# Side-chain swaps in a minibinder against an Ideonella acyl-CoA thioesterase

The starting design was a 66-residue minibinder that paired its third strand with a strand of the target, an acyl-CoA thioesterase from Ideonella, and laid its second helix against the neighbouring surface. All structures and binding effects described here were computed, not measured.

Target sequence: MVPSLTPPSNQPLFEARRQVRFGDCDPAGIVYYPRYMDLINSVIEDWWAQAGLSWHAELPRRGLFTPLSHLETQFLRPSRMGDTLTATLWVESLQRSSIRLQLLLSAPGPHQERLVARVRQVCVDRDTQAPCAWPRDVRAQLSTWLPGAQPAG

Starting binder sequence: MESIEELVALVSKGRRKFRVKLGDVDIRIERDGNSLTVSVDFTNPRSYRAAFFLIDKLLRFLRLFD

Co-folded model of the target and the binder:
Amino acid sequence: MVPSLTPPSNQPLFEARRQVRFGDCDPAGIVYYPRYMDLINSVIEDWWAQAGLSWHAELPRRGLFTPLSHLETQFLRPSRMGDTLTATLWVESLQRSSIRLQLLLSAPGPHQERLVARVRQVCVDRDTQAPCAWPRDVRAQLSTWLPGAQPAG
Amino acid sequence: MESIEELVALVSKGRRKFRVKLGDVDIRIERDGNSLTVSVDFTNPRSYRAAFFLIDKLLRFLRLFD
């Protein structure tokens, strides 16, 4: 039995909607896995923009980019042409030079989980091509997406 | 230097594990009943394009068995 997954209730969540279209699906009408990857990437990109740190403006202006270092995807149920999917994304943790995000892709109704993703992105300086600490202003913006009551570490 | 490693033969239903390590990319795929998990670690940010290409190929192949 697939466990029920619930977004946390004690931190900000980012929500986006995506429609499953004809071109997203294999001949059986089920969403191709590579299309899920495109969908996940677009939700992450939209979240970065909502956080004020878009991939096309704010991060490049600071000489930064955030490549993936880890991607874990668990496929629970297939999605079909015509489905309306809700993507819910939240920050799992924020480290000195990296961030971990979780994403739940769901459809309406009980036991609606389609996919869970865990992503790690690394803060990389474009000039040195090496990991670097988040600049203070960037870290402050990202921190607004963490739980309000964070335990002492 | 690491080479393309074994692709464990696909089997019918049941638990199956696959691991592919290609240089800076470590791909792990596990099917457990109806649940499919794909995990990728990158030690070099420039390597993720190769990883996604390979994952696409592997997943298209695996889908033919689902």
């Amino acid at each position: 039995m697939v466990p029920s997954l619930t977004p946390p209730s004690n931190q900000p969540l980012f929500e986006a909607r995506r429609q499953v279209r004809f071109g997203d699906c294999d001949p059986a009408g089920i969403v191709y896995y590579p299309r899920y990857m495109d969908l996940i990437n677009s939700v992450i990109e939209d979240w970065w923009a909502q956080a004020g740190l878009s991939w096309h403006a704010e991060l490049p202006r600071r000489g930064l980019f955030t490549p993936l270092s880890h991607l874990e995807t668990q496929f629970l149920r297939p999605s079909r042409m015509g489905d309306t999917l809700t993507a819910t994304l939240w920050v799992e943790s924020l480290q000195r030079s990296s961030i971990r995000l979780q994403l739940l892709l769901s459809a309406p109704g009980p036991h609606q989980e389609r996919l869970v993703a865990r992503v790690r992105q690394v803060c990389v300086d474009r000039d040195t091509q090496a990991p670097c600490a988040w600049p203070r202003d960037v870290r402050a913006q990202l921190s607004t997406w963490l739980p309000g009551a964070q335990p002492a570490g | 230097m690491e080479s393309i490693e074994e692709l464990v033969a696909l089997v019918s239903k049941g638990r199956r594990k696959f691991r592919v390590k290609l240089g800076d990319v470590d791909i792990r795929i596990e099917r457990d009943g109806n649940s499919l998990t794909v995990s990728v670690d990158f030690t070099n940010p420039r390597s993720y394009r190769a990883a996604f290409f390979l994952i696409d190929k592997l997943l298209r192949f695996l889908r033919l068995f689902d």

Binder residues L36, V38, V40 and F42 formed backbone hydrogen bonds with target F75, T73, L71 and S69, respectively. On the binder helix, F52 rested against target L68 and L71, L59 met target Y33, and R63 formed a salt bridge with target D26.

Each mutant was made from, and compared with, the incumbent, the best design so far. Residues belong to the binder unless marked as the target's.

## T37Y and F52S

Swapping T37Y on the strand and F52S on the helix reduced predicted binding. Y37 gained a hydrogen bond to target E72 and contact with target V2, but the small serine lost the phenylalanine's packing against target L68 and L71. The hydrophobic loss may have outweighed the gain.

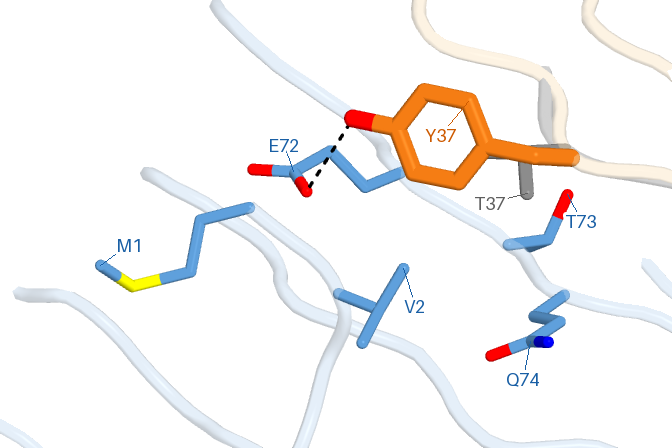
T37Y near target V2 and E72 to Q74, with the old side chain gray, the new one orange and target residues blue. Each close-up shows one of several predicted models, with close polar atoms joined by dashes; the text counts only contacts that most of the models share.

## R63Q

Predicted binding was reduced by the helix swap R63Q. Glutamine hydrogen-bonded to the backbone of target V31 and Y33 but gave up the salt bridge to target D26, and F52 lost contact with target L71. The new contacts apparently did not compensate.

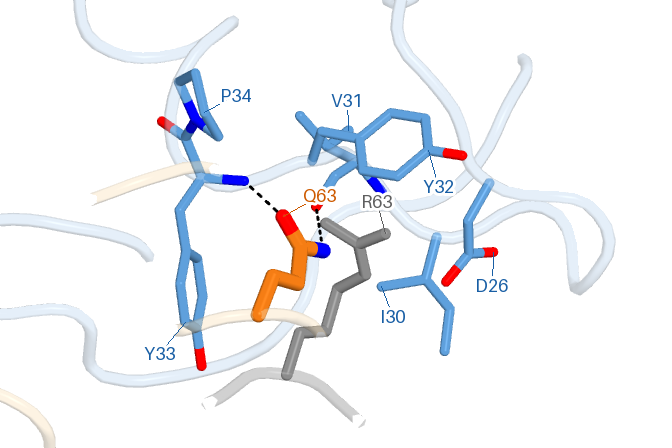
R63Q beside target D26 and I30 to P34.

## V40L

The strand swap V40L improved predicted binding and was carried forward. Leucine kept the backbone pairing with target L71, while R46 gained a backbone hydrogen bond with target L68 and P45 reached target V122. The larger hydrophobic side chain may have helped indirectly, by settling the adjoining loop against the target.

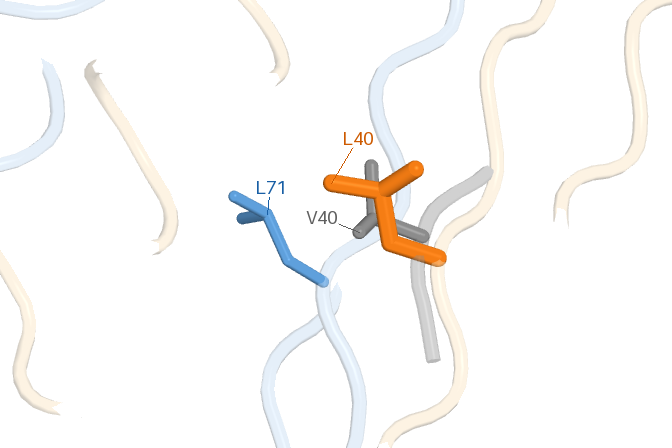
V40L beside target L71.

## L40H and F42T

Together, the strand swaps L40H and F42T greatly reduced predicted binding. The old residues had paired with target L71 and S69, whereas the mutant could not be placed reliably. More polar side chains may have undermined this stretch of strand.

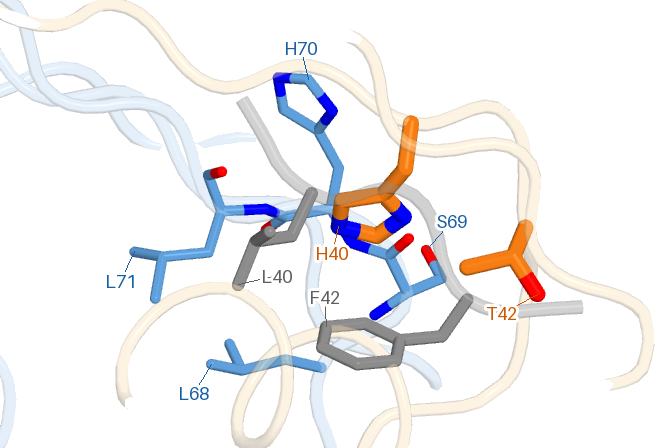
L40H and F42T, overlaid on the earlier pose, with target L68 to L71.

## V38H, I55Y and L64V

Combining V38H on the strand with I55Y and L64V on the helix sharply reduced predicted binding. V38 had paired with target T73, I55 had packed against target M37 and L71, and L64 had only grazed target Y33. No dependable pose emerged, so crowding by the two new rings remained a conjecture.

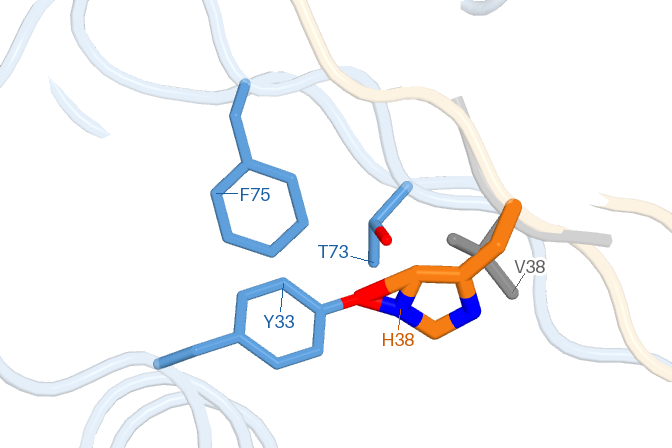
V38H with target Y33, T73 and F75.

## L36E and L40R

The strand mutant carrying L36E and L40R had greatly reduced predicted binding. The leucines had paired with target F75 and L71, and without them the binder's placement was uncertain. Charged side chains probably suited this hydrophobic stretch poorly.

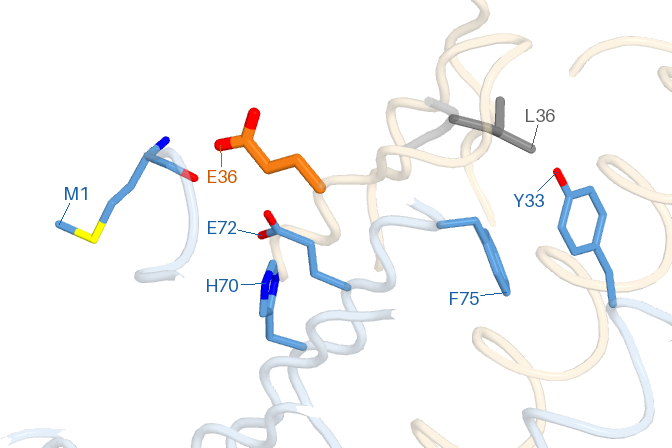
L36E, overlaid on the earlier pose, with target Y33, E72 and F75.

## S35E and R49P

Predicted binding improved with S35E on the strand and R49P on the helix, and both entered the incumbent. Where serine had only brushed the surface, the longer glutamate hydrogen-bonded to target Q74 and lay against target L76. Position 49 had no lasting target contact before or after. Elsewhere, L59 gained target M37 and R60 engaged target Y32. The two swaps' contributions could not be separated.

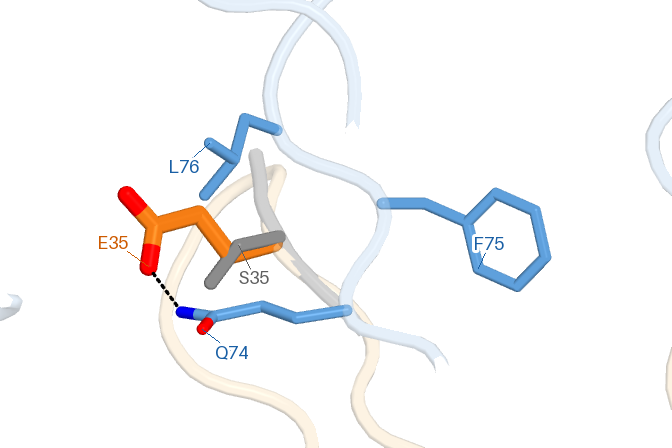
S35E beside target Q74, F75 and L76.

## Y48N and R60V

The helix swaps Y48N and R60V greatly reduced predicted binding. Y48 had nestled among target I44, W55, L68 and Q121, hydrogen-bonding to the last, and the shorter asparagine scarcely reached the target. Valine lost the arginine's hydrogen bond to target Y32, and F52 slipped off target M37 and I40. Either swap could have contributed.

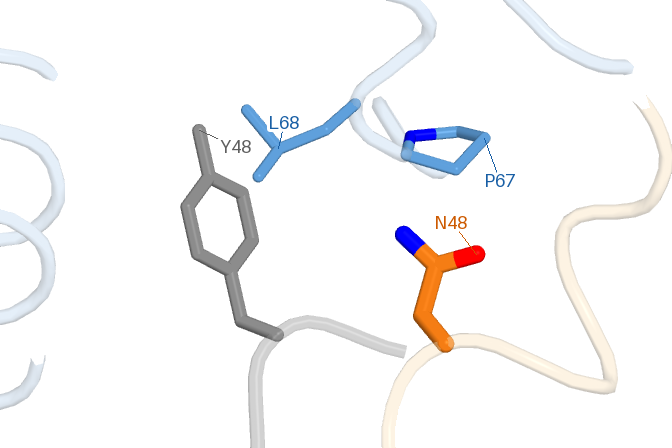
Y48N near target P67 and L68, with the old binder overlaid on the new pose.

## F42I

On its own, the strand swap F42I strongly reduced predicted binding. Isoleucine kept the backbone bond to target S69 but no longer packed against it, and the bond from R46 to target L68 disappeared. A branched side chain in place of the flat ring may have altered how the strand end and loop sat.

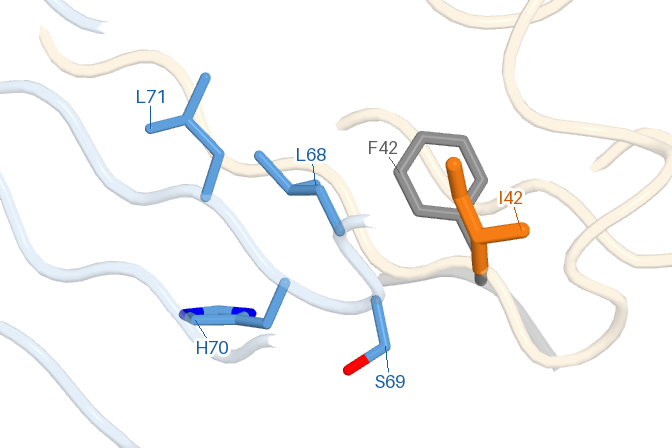
F42I beside target L68 to L71.

## F42I and Y48E

Pairing F42I with the helix swap Y48E also greatly reduced predicted binding. The binder shifted, and E48 exchanged the tyrosine's contacts for packing against target P67 and a hydrogen bond to the backbone of target L68. I42 stayed paired with target S69, but R46 again lost its backbone bond.

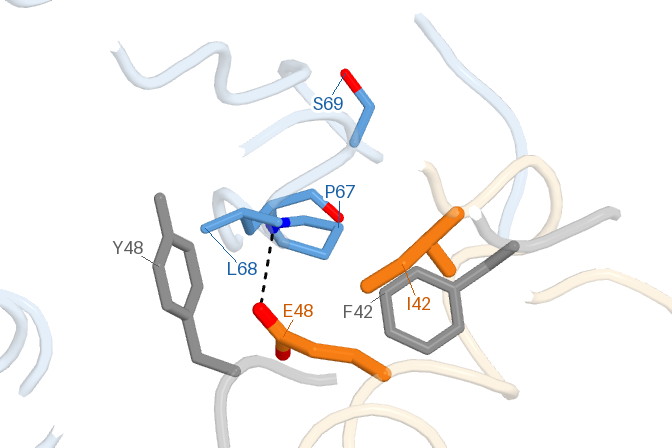
Y48E and F42I near target P67 to S69, with the old binder overlaid on the new pose.

## Y48E

Predicted binding was greatly reduced by Y48E alone. Glutamate bonded to the backbone of target L68 but left target I44, W55 and Q121, and F52 lost target M37 and I40. In this incumbent, the tyrosine appeared to help seat the helix.

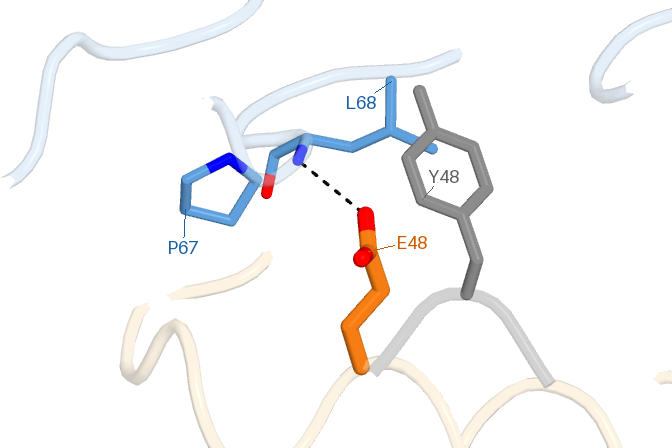
Y48E near target P67 and L68, with the old binder overlaid on the new pose.

## F42I and F52R

The mutant with F42I and F52R showed greatly reduced predicted binding. F52 had covered target M37, I40, N41, L68 and L71. Arginine kept only target M37 and added a salt bridge to target D38, while I42 lost its packing against target S69. Because F42I was damaging alone, the arginine's share was unclear.

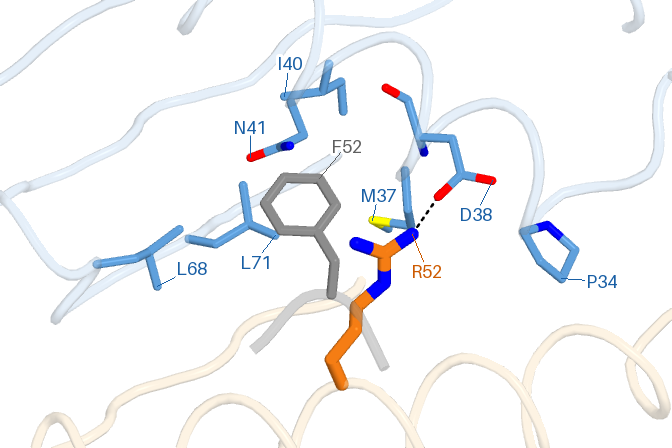
F52R among target M37, D38, I40, N41, L68 and L71.

## Y48E, D56R and R63E

The helix swaps Y48E, D56R and R63E together improved predicted binding, and this mutant became the incumbent. Here E48 stayed against target W55 and L68 and hydrogen-bonded to target T66 and Q121. Whereas D56 had hardly reached the target, R56 packed against target P34 and M37 and formed a salt bridge with target D38. E63 gave up the bridge to target D26 but bonded to the backbone of target Y33.

Since Y48E alone had been harmful, one or both partner swaps evidently offset it. A positive charge near target D38 plausibly anchored the helix, although no mutant isolated that effect.

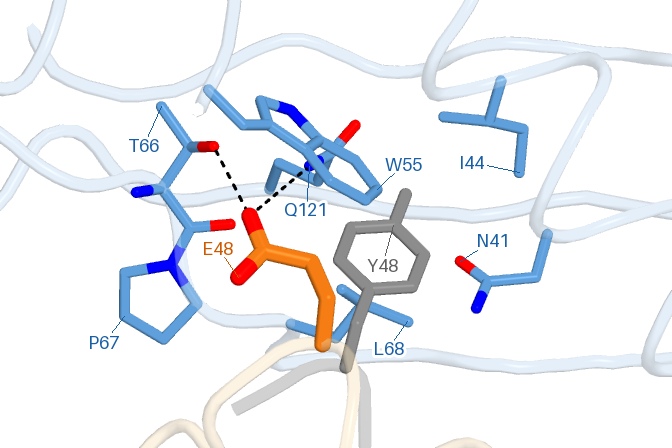
Y48E among target I44, W55, T66, L68 and Q121.

## S3I, F42I and R60A

Against the new incumbent, S3I, F42I and R60A greatly reduced predicted binding. Loop position 3 made no stable target contact, and helix position 60 only skimmed target P34 with either side chain. P45 lost target V122 and R46 lost its bond to target L68. F42I was the likeliest cause, given its effect alone.

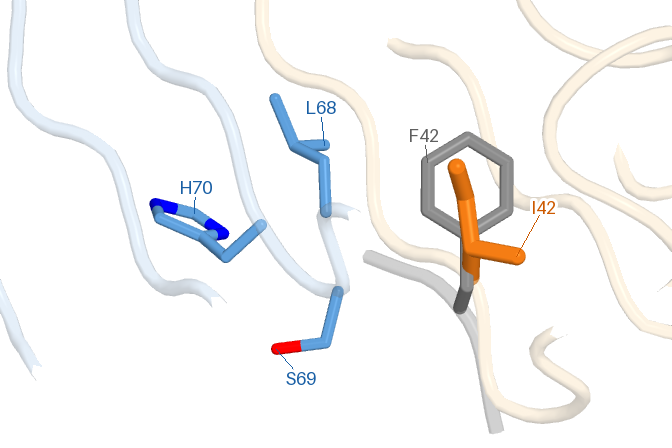
F42I beside target L68, S69 and H70.

## D66Q

The C-terminal swap D66Q reduced predicted binding. Neither residue held a steady contact with the target, so the contacts did not explain the result.

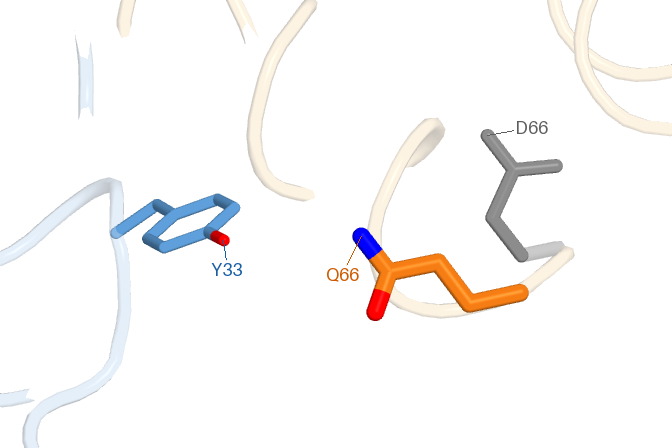
D66Q with target Y33.

## S39I, F42I and R60A

Predicted binding was sharply reduced by S39I, F42I and R60A. Strand position 39 still lay against target E72, and position 60 remained peripheral. I42 packed against target L68 and S69, yet R46 lost its backbone bond and E48 left target W55. E63 also came close to target D26, a potentially repulsive pairing.

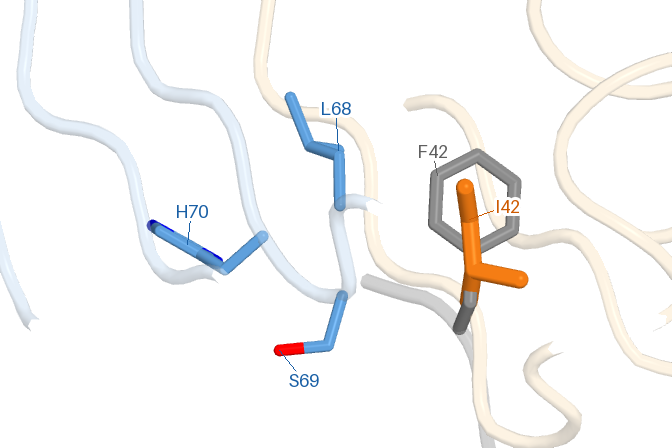
F42I with target L68, S69 and H70.

## E2R, F42I and F52R

The combination of E2R, F42I and F52R greatly reduced predicted binding. Loop position 2 made no persistent target contact, and I42 kept its backbone pairing. R52 hydrogen-bonded to target N41 but lost the ring's packing against target M37, I40 and L71, probably a poor exchange on a largely nonpolar patch.

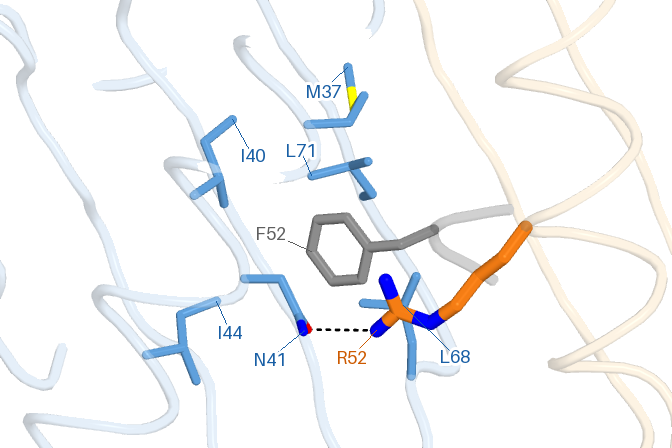
F52R among target M37, I40, N41 and L71.

## F42I, F52R and R60A

With F42I, F52R and R60A, predicted binding was again greatly reduced. R52 traded hydrophobic packing for a bond to target N41, I42 remained paired with target S69, and A60 barely met the target. The resemblance to the preceding mutant pointed to the shared swaps, F42I and F52R.

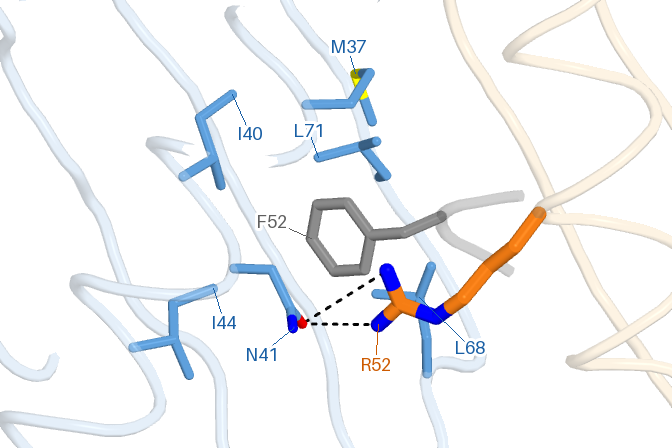
F52R with target M37, I40, N41, I44, L68 and L71.

## S39I, F52R and I55L

The swaps S39I, F52R and I55L strongly reduced predicted binding. I39 preserved the contact with target E72, but R52 again held only target N41, and L55 drew back from target M37 and L71. With F42 intact, weakened helix packing was the most plausible explanation.

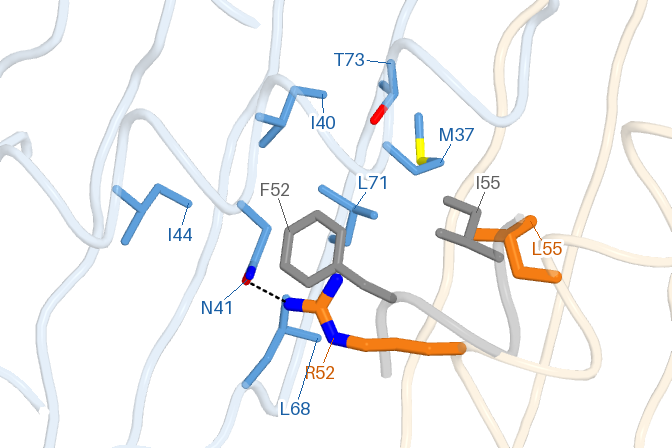
F52R and I55L among target M37, I40, N41, L71 and T73.

## The final design and what the target favors

The best design carried S35E, V40L, Y48E, R49P, D56R and R63E. Its predicted binding was greatly improved over the start, and its interface was modelled with confidence.

Final binder sequence: MESIEELVALVSKGRRKFRVKLGDVDIRIERDGNELTVSLDFTNPRSEPAAFFLIRKLLRFLELFD

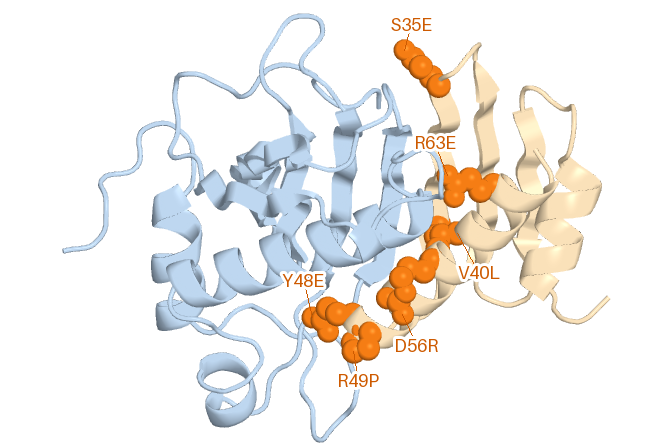
The final complex, with the target pale blue, the binder pale orange and side chains that differ from the start as orange spheres.

The predictions favored a binder strand whose positions 36, 38, 40 and 42 paired with target F75, T73, L71 and S69, extended by a backbone bond from R46 to target L68. Although these bonds came from the backbone, side chains mattered: leucine was preferred to valine at 40, and phenylalanine to isoleucine at 42. Every mutant that put polar or charged residues at these four positions fared much worse, though each carried several swaps.

On the helix, the predictions favored hydrophobic F52, I55 and L59 over the patch around target M37 and L71, with polar contacts around them. Position 48 suited a side chain that reached target W55 and Q121, either tyrosine or, when accompanied by R56 facing target D38 and E63 beside target Y33, glutamate. The predictions argued against Y48E alone, F42I in any combination tried, glutamine at 63 or 66, and trading the ring of F52 for a small or charged side chain, even one that gained a hydrogen bond or salt bridge.